# Mutating a nanobody against adenosylmethionine decarboxylase

The target is adenosylmethionine decarboxylase from an unclassified Tenacibaculum.

Target sequence: MKRLGYHGLWEINDSPSELLKFEKTIKPFMDAVADTANLTVLSRNFKQFSPYGVTGVFLLSESHLSIHTWPEHGYAALDLFSCKKFNASLIKELIKEHFETETIVFTSIERGLIDRLELKSQ

Starting nanobody, numbered sequentially along the chain: QVQLQESGGGLVQPGGSLRLSCAASGSKRPFYRMGWYRQAPGKQRELVAAINKFGKTDYADSVKGRFTISRDNAKNTVYLQMNSLKPEDTAVYYCTAFSFRTGILYWGQGTQVTVSS

Modelled complex:
């Protein structure tokens, strides 16, 4: 079955709140993810919320990488959509190091399943 | 406190080889990215080679095929094997280490490499 993209979703739980508060901490992590996954960053946009919390979005050559943090819950959502396969295990290691947590739930979704064989295989 | 200790510089003839080493102390975890910059007299400092903790490398075009960067994460140490050295490789070589947790790029004090007949 052909797919057009790979969508990785990481639920990052139990992170110390200080690591989730500010863009200056989140941006280097996002850059490391893009570097590790061999992604080409076209633009970087961040919103620093008051008093704390960050949304970051990287536009990639063929996809996007995003993060949303909730310091008050020790939680962040990391989202990578890429037309190229990526090594989720290496990204997990970056998460563990940066966010100082082992409580990470990963979901992988294949997107753009354009082969409509479901109707034929009833 | 993070400290970078370079070693292995010196004088070598053209076509010769040197191996630079840089040990990082003051961090319990491997740095995400370690590397080498160089600065020749009267020139701007330039990237020579870098390697991330997963082994991905970057090289300046001028050294590709002649220099090899490697690292030992357990020792928090980075190495630069320099082969087929040319006079234009003469420079002070600076070790660097980047921590994405702090966002800080750390620098060593530099080691002189001189390629001369």
């Amino acid at each position: 079955m052909k797919r057009l993209g790979y969508h990785g979703l990481w639920e990052i739980n139990d992170s110390p709140s200080e690591l989730l508060k500010f863009e200056k901490t989140i941006k280097p992590f996002m850059d490391a993810v893009a570097d590790t996954a061999n992604l080409t960053v076209l633009s970087r946009n961040f919103k620093q919320f008051s008093p704390y919390g960050v949304t970051g979005v990287f536009l990639l050559s063929e996809s996007h990488l995003s993060i949303h943090t909730w310091p008050e819950h020790g939680y962040a959502a990391l989202d990578l959509f890429s037309c190229k396969k990526f090594n989720a295990s290496l990204i997990k290691e970056l998460i563990k190091e940066h966010f100082e947590t082992e409580t990470i739930v990963f979901t992988s979704i294949e997107r753009g399943l354009i082969d409509r064989l479901e109707l034929k295989s009833q | 406190q993070v400290q970078l200790q370079e070693s292995g510089g010196g004088l070598v003839q053209p076509g010769g080889s040197l191996r630079l080493s840089c040990a990082a102390s003051g961090s319990k975890r491997p740095f995400y990215r370690m590397g080498w910059y160089r600065q020749a007299p009267g020139k701007q400092r330039e990237l020579v080679a870098a390697i991330n903790k997963f082994g991905k490398t970057d090289y300046a075009d001028s050294v590709k095929g002649r220099f090899t960067i490697s690292r030992d994460n357990a020792k928090n140490t980075v190495y630069l094997q320099m082969n087929s050295l040319k006079p234009e490789d003469t420079a002070v070589y600076y070790c660097t280490a980047f921590s994405f947790r702090t966002g800080i790029l750390y620098w060593g004090q530099g080691t002189q490499v001189t390629v001369s007949s």

All structures and binding effects described here come from computational prediction, not from experiments at the bench.

## Variant 1: K56R, R101Y

With K56R in CDR2 and R101Y in CDR3, the nanobody is predicted to bind much more weakly than the starting design, which remains the template (the best design so far).

The original K56 forms a salt bridge with target D35 and hydrogen bonds to its backbone and to target N38. Nanobody R101 pairs with target E100. Arginine at 56 keeps the charge but changes the geometry, while tyrosine at 101 gives up the charge. The variant has no reliable placement on the target, so its new contacts are unknown.

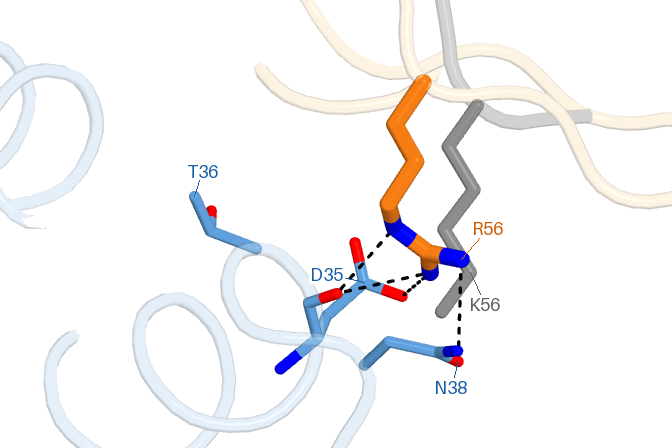
K56R near target D35, T36 and N38, with the old side chain in gray, the new one in orange and target residues in blue. Throughout, dashed lines are the polar contacts of just the one model drawn; the description keeps to bonds found in a majority of the models.

## Variant 2: F54W, F100L

Combining F54W in CDR2 with F100L in CDR3 is predicted to strengthen binding, and this variant becomes the template.

Like phenylalanine, W54 lies against target T36, L90 and L94, but it adds a hydrogen bond to T36. Tryptophan's broad ring and polar NH seem suited to a greasy patch with a hydroxyl at its edge. Nanobody L100 still covers target P28 and A32, though it loses phenylalanine's reach to L94, E97 and H98. The gain belongs to the pair, since neither mutation is tried alone.

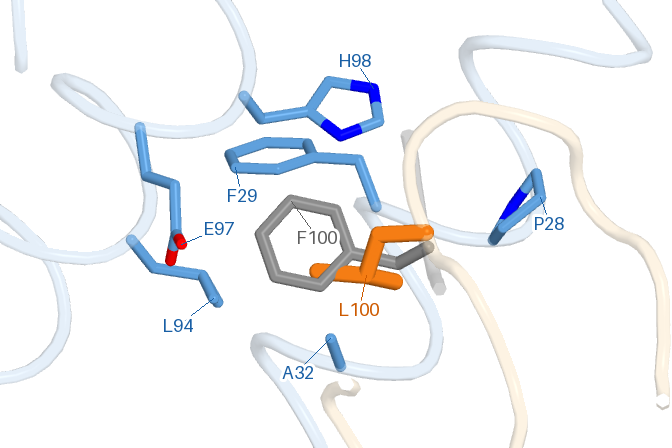
F100L among target P28, A32, L94, E97 and H98.

## Variant 3: Y32H, N52G

Y32H in CDR1 and N52G in CDR2 are together predicted to destabilize the complex severely, so neither is kept.

Nanobody Y32 rests against target A32, D35 and L94, and hydrogen bonds to D35, T36 and the A32 backbone. Nanobody N52 also hydrogen bonds to D35. Histidine is shorter than tyrosine and glycine has no side chain, which probably thins this polar network. No dependable pose emerges to confirm it.

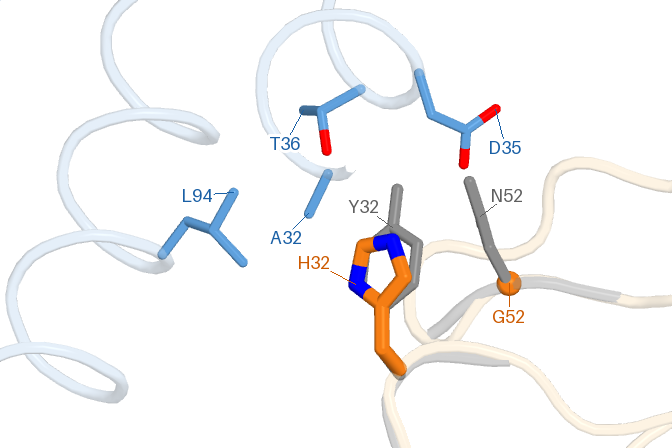
Y32H and N52G, overlaid on the template's pose, near target A32, D35, T36 and L94.

## Variant 4: N52Y, G103E

Predicted binding is far weaker with N52Y and the CDR3 mutation G103E, and the template stands.

Tyrosine may be too long to reproduce N52's hydrogen bond to target D35. Nanobody G103 only grazes target P28, and glutamate adds bulk and charge where the loop may need glycine's flexibility. With the docking uncertain, either could be responsible.

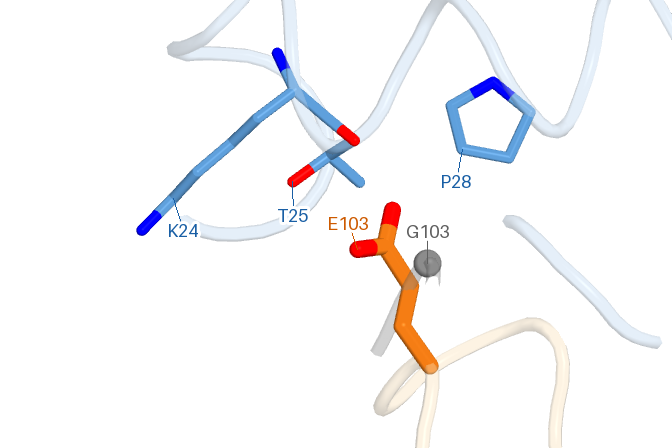
G103E beside target K24, T25 and P28.

## Variant 5: Y32L, L100I

The pair Y32L and L100I is predicted to diminish binding sharply and is dropped.

Leucine at 32 could offer hydrophobic contact, but its side chain cannot hydrogen bond to target D35 or T36. Isoleucine at 100 branches closer to the backbone than leucine, which may alter the fit against target P28 and A32. The model finds no convincing arrangement for the complex.

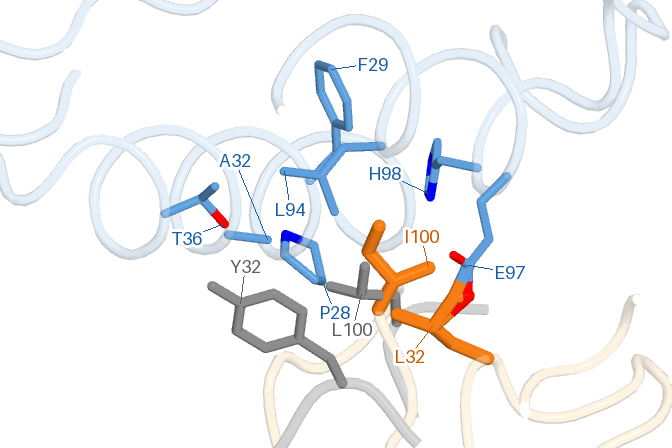
L100I and Y32L near target P28, A32, T36 and L94.

## Variant 6: K53D, K56D

K53D and K56D, both in CDR2, are predicted to weaken binding greatly, and the template keeps its lysines.

Nanobody K53 forms a salt bridge with target E97, as K56 does with D35. Aspartates would put negative charge opposite both acids. Repulsion is a natural explanation, although there is no trustworthy pose to check it against.

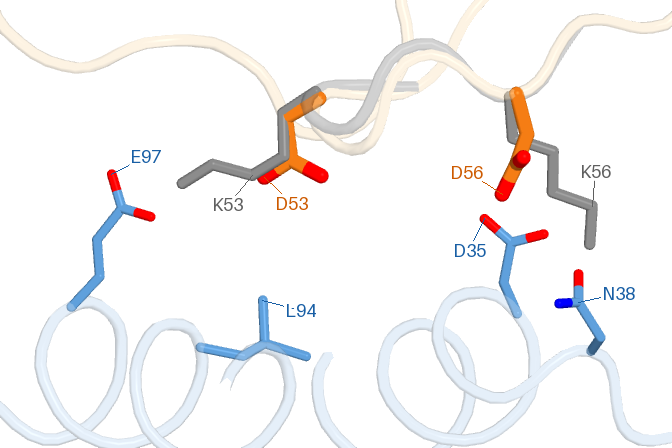
K56D and K53D, overlaid on the template's pose, near target D35, N38 and E97.

## Variant 7: P30R, Y32G, W54I

A variant carrying P30R and Y32G in CDR1, plus W54I, is predicted to bind far more weakly and is set aside.

Nanobody P30 only brushes target E97, so it has little direct contact to lose. The other mutations remove the aromatic rings that meet target T36 and L94, along with their side-chain hydrogen bonds. That loss could explain the lack of a settled pose, and it obscures whatever R30 might do.

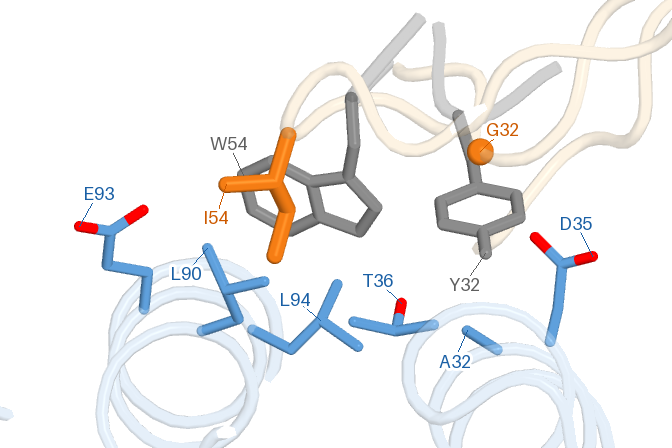
W54I and Y32G near target A32, D35, T36, L90 and L94.

## Variant 8: F98Y, L100A

With F98Y and L100A in CDR3, predicted binding is much weaker, leaving the template unchanged.

Nanobody F98 and L100 both lean on target P28, and L100 also covers target A32. Alanine probably leaves part of this nonpolar surface bare, while tyrosine adds a hydroxyl that may lack a partner. The variant cannot be placed with confidence.

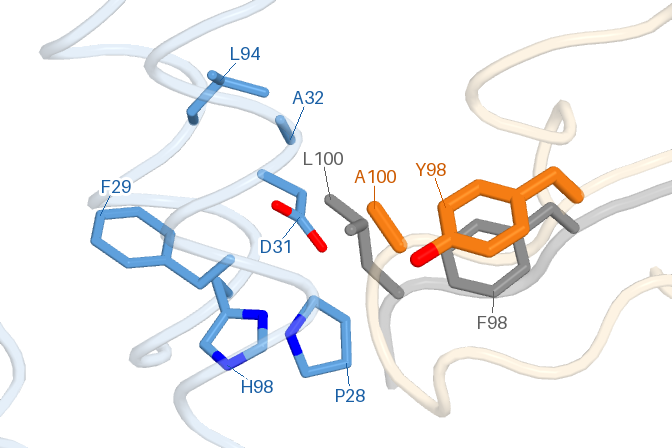
L100A and F98Y near target P28, D31 and A32.

## Variant 9: P30H, Y32Q

P30H with Y32Q is predicted to destabilize the complex markedly, and neither carries forward.

Glutamine can hydrogen bond, but it lacks the ring that Y32 lays against target A32, D35 and L94. Histidine at 30 removes proline's constraint on the loop near target E97. The pose is again unreliable. Together with variant 5, this suggests that position 32 needs both packing and polarity, though other mutations cloud both cases.

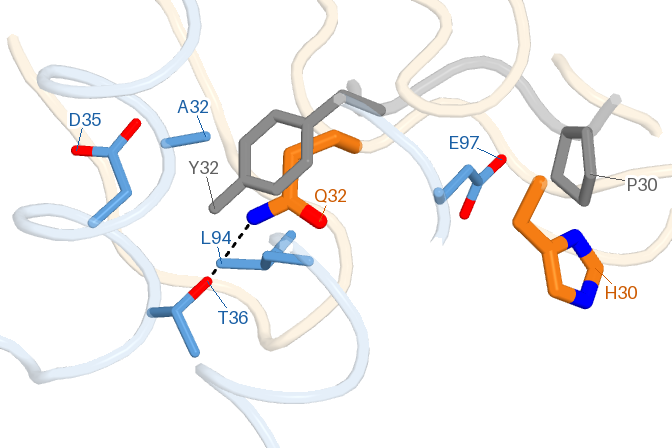
Y32Q and P30H near target A32, D35, T36, L94 and E97.

## Variant 10: P30A, L100F, G103R

P30A, L100F and G103R are predicted to weaken binding drastically, so the template holds.

Phenylalanine at 100 fits against target P28 and A32 in the starting design, making it a less obvious suspect. Losing the proline near target E97 or the glycine near P28 might reshape a loop. The light contacts at those positions don't explain so large a drop, and no credible pose is available.

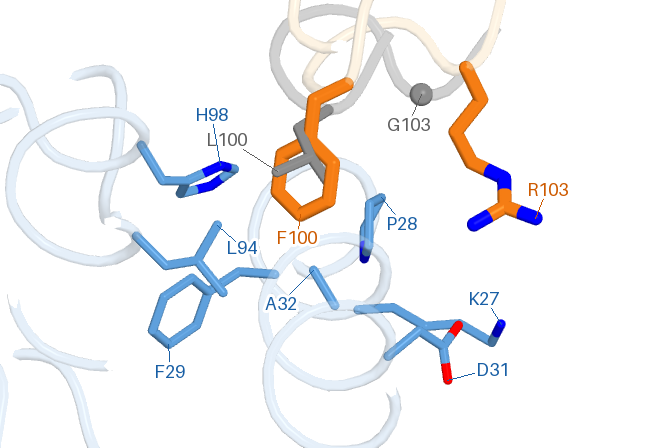
L100F and G103R near target K27, P28, D31 and A32.

## Variant 11: R29I, R101K

R29I in CDR1 and R101K leave predicted binding about the same, which is not enough to replace the template.

Nanobody R29 lies against target E97 and hydrogen bonds to its backbone. Isoleucine keeps the packing without that bond. Nanobody K101 preserves the salt bridge to target E100 with less packing than arginine. Both positions appear to tolerate some change.

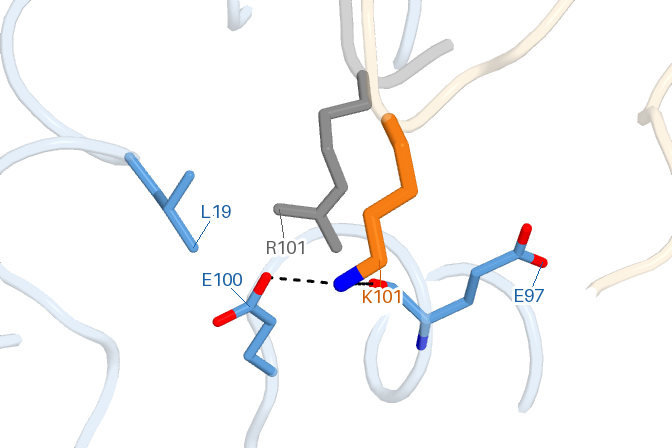
R101K near target L19, E97 and E100.

## Variant 12: F98L, G103A

The nanobody is predicted to bind much more weakly with F98L and G103A, and both are discarded.

Both positions face target P28. Leucine lacks the flat aromatic face that often packs well on proline, and even alanine can disturb a turn that relies on glycine. These remain possibilities, since the complex has no well-defined pose.

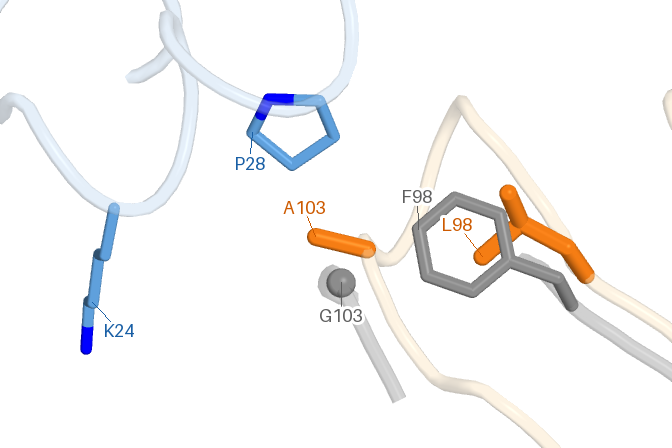
G103A and F98L beside target K24 and P28.

## Variant 13: P30Y, K53Y, W54S

The combination of P30Y, K53Y and W54S is predicted to diminish binding severely and goes no further.

Serine is too small to cover target T36, L90 and L94 as W54 does. The tyrosines replace P30's light touch on target E97 and K53's salt bridge to it. The lost hydrophobic cover is a plausible cause, but the uncertain docking cannot separate the three.

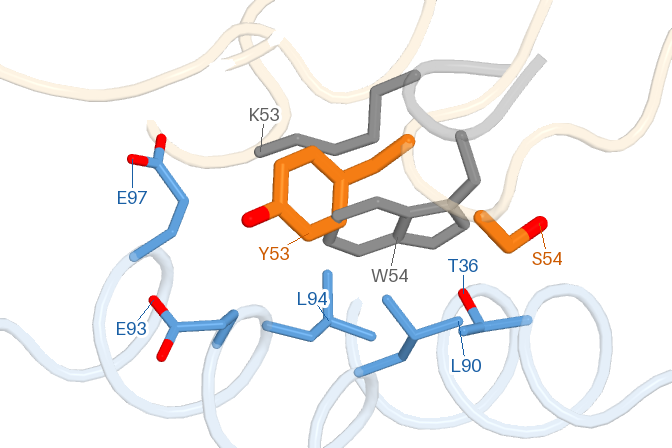
W54S and K53Y near target T36, L90, L94 and E97.

## Variant 14: W54R, F98W

Predicted binding is far weaker for W54R with F98W, so variant 2 remains the template.

Arginine brings a charge to the largely nonpolar patch around target L90 and L94. Tryptophan at 98 stays aromatic but may be too wide for the space beside target P28. The prediction settles on no clear binding mode.

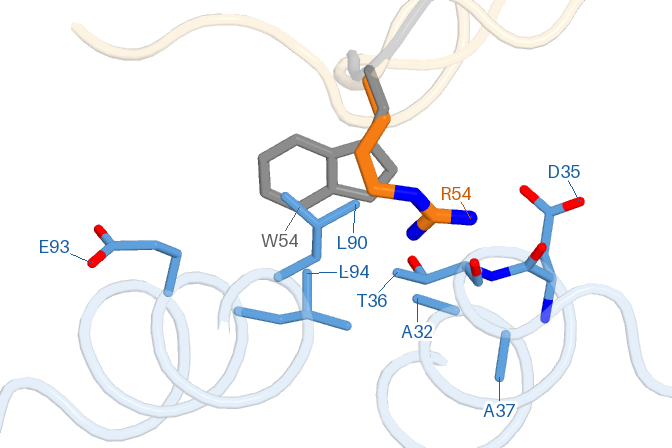
W54R, overlaid on the template's pose, near target T36, L90, E93 and L94.

## Variant 15: P30R, R33Y

P30R and R33Y, both in CDR1, are predicted to boost binding, making this the new template.

Nanobody R33 has no consistent target contact, whereas Y33 packs against target D35 and hydrogen bonds to it. R30 finds no lasting partner, and neighboring R29 loses its packing and backbone hydrogen bond with target E97. Reinforcing the network around D35 is the most visible explanation, although Y33 is not tested alone.

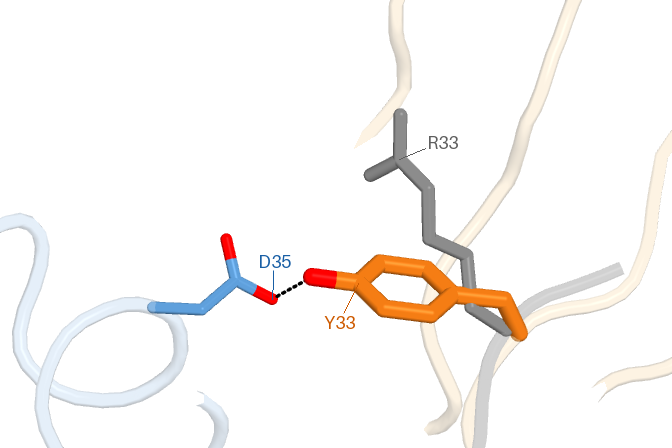
R33Y beside target D35.

## Variant 16: N52T, L100I, R101K

Adding N52T, L100I and R101K is predicted to weaken binding substantially, and none is retained.

In this template, nanobody R101 touches target L19, hydrogen bonds to the E97 backbone and forms a salt bridge with E100. Lysine is tolerated there in variant 11, so suspicion leans toward the other mutations. Threonine may fall short of target D35, and isoleucine may sit poorly on target P28 and A32. The pose is too uncertain to tell.

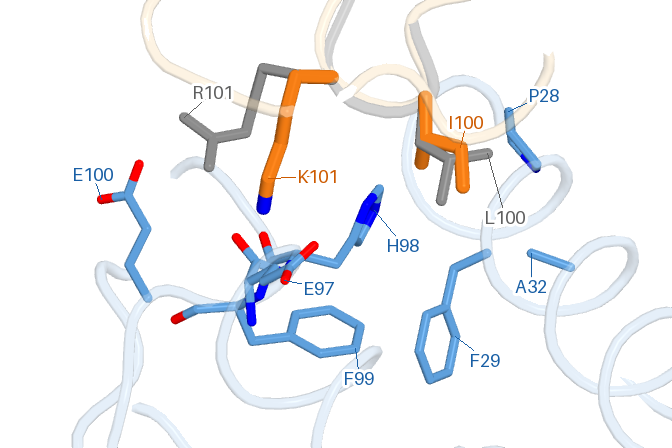
L100I and R101K, overlaid on the template's pose, near target P28, A32, E97 and E100.

## Variant 17: R29K, R101H

R29K with R101H leaves predicted binding essentially unchanged, so the template stays.

Nanobody H101 gives up arginine's contacts with target L19, E97 and E100, and rests against target H98. Meanwhile K29 forms a salt bridge with target E100, where R29 only skims E97. The bridge effectively passes from CDR3 to CDR1, which may be why the changes balance.

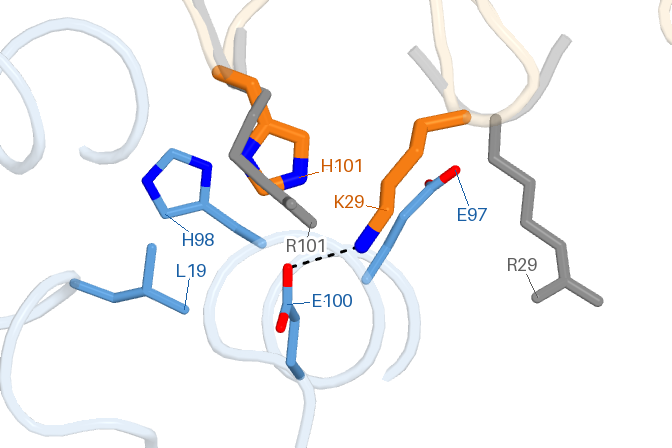
R101H and R29K near target L19, E97, H98 and E100.

## Variant 18: K56N, L100T, R101Y

Together, K56N, L100T and R101Y are predicted to destabilize the complex greatly and are left behind.

Asparagine and tyrosine cannot maintain the salt bridges to target D35 and E100, and this time no K29 is present to compensate. Threonine also puts a smaller, polar side chain against target P28 and A32. Any of these could contribute, and the variant yields no dependable pose.

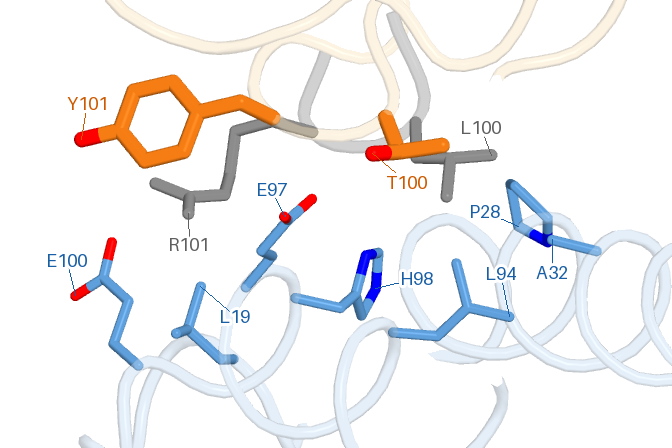
L100T and R101Y, overlaid on the template's pose, near target P28, A32, E97 and E100.

## Variant 19: R29K, K53L, R101H

With R29K, K53L and R101H, the nanobody is predicted to bind much more tightly, and this variant becomes the template.

Nanobody K29 forms a salt bridge with target E100 and packs against both E97 and E100. H101 trades arginine's contacts for a faint touch on target L19 and H98. L53 loses lysine's salt bridge to E97 and has no regular target contact. Nanobody R30 now engages E97 instead, through a salt bridge and a backbone hydrogen bond.

Variant 17 differs only in lacking K53L, so that mutation makes the difference in this background. A reasonable inference is that K53 competes with R30 for E97, and removing it lets CDR1 settle onto the target.

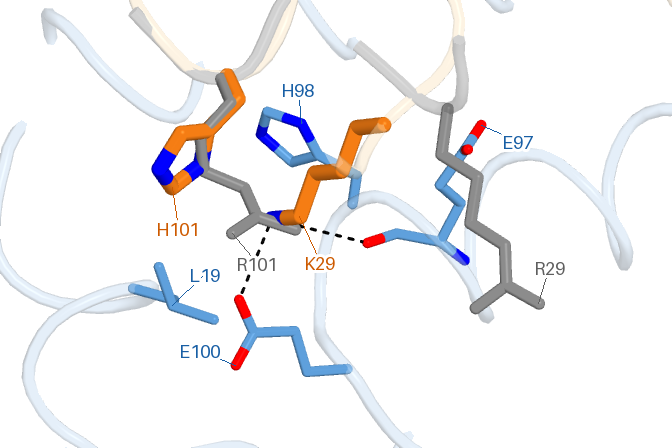
R101H and R29K beside target L19, E97, H98 and E100.

## The final design

Variant 19 is the best overall. It carries R29K, P30R, R33Y, K53L, F54W, F100L and R101H, and is predicted to bind far more tightly than the starting design, with a confidently modelled interface.

Final sequence: QVQLQESGGGLVQPGGSLRLSCAASGSKKRFYYMGWYRQAPGKQRELVAAINLWGKTDYADSVKGRFTISRDNAKNTVYLQMNSLKPEDTAVYYCTAFSLHTGILYWGQGTQVTVSS

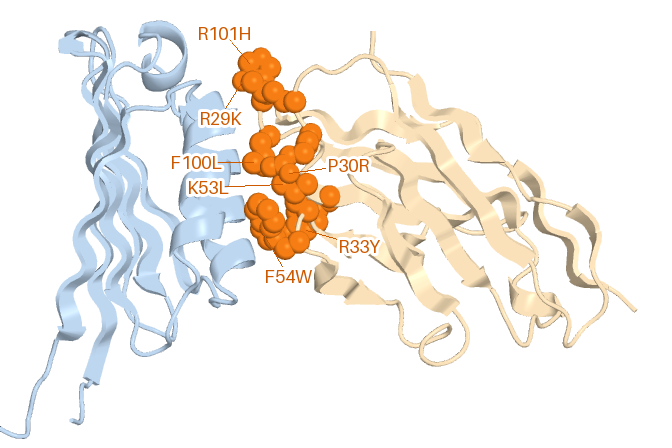
The final complex, with the target in pale blue, the nanobody in pale orange and side chains that differ from the start as orange spheres.

## What this target wants from a binder

The predictions favor a polar network around target D35, supplied by nanobody Y32, Y33, N52 and K56. Tyrosine suits positions 32 and 33, where it both packs and hydrogen bonds, while 52 appears to want a compact amide and 56 a lysine.

The neighboring helical surface favors hydrophobic cover. That means a large aromatic at nanobody position 54 for target T36, L90 and L94, with F98 and L100 over target P28 and L100 reaching target A32.

The target's acidic edge favors well-placed positive charge, with nanobody K29 meeting E100 and R30 meeting E93 and E97. With those in place, the predictions prefer leucine to lysine at 53, and position 101 need not be arginine.

They argue against acids facing target D35 and E97, and against small or charged side chains at nanobody position 54. Every variant that replaces nanobody Y32, N52, K56, F98 or G103 is predicted to bind far more weakly. Those mutations always come with others, so the positions are best treated as sensitive rather than individually proven essential.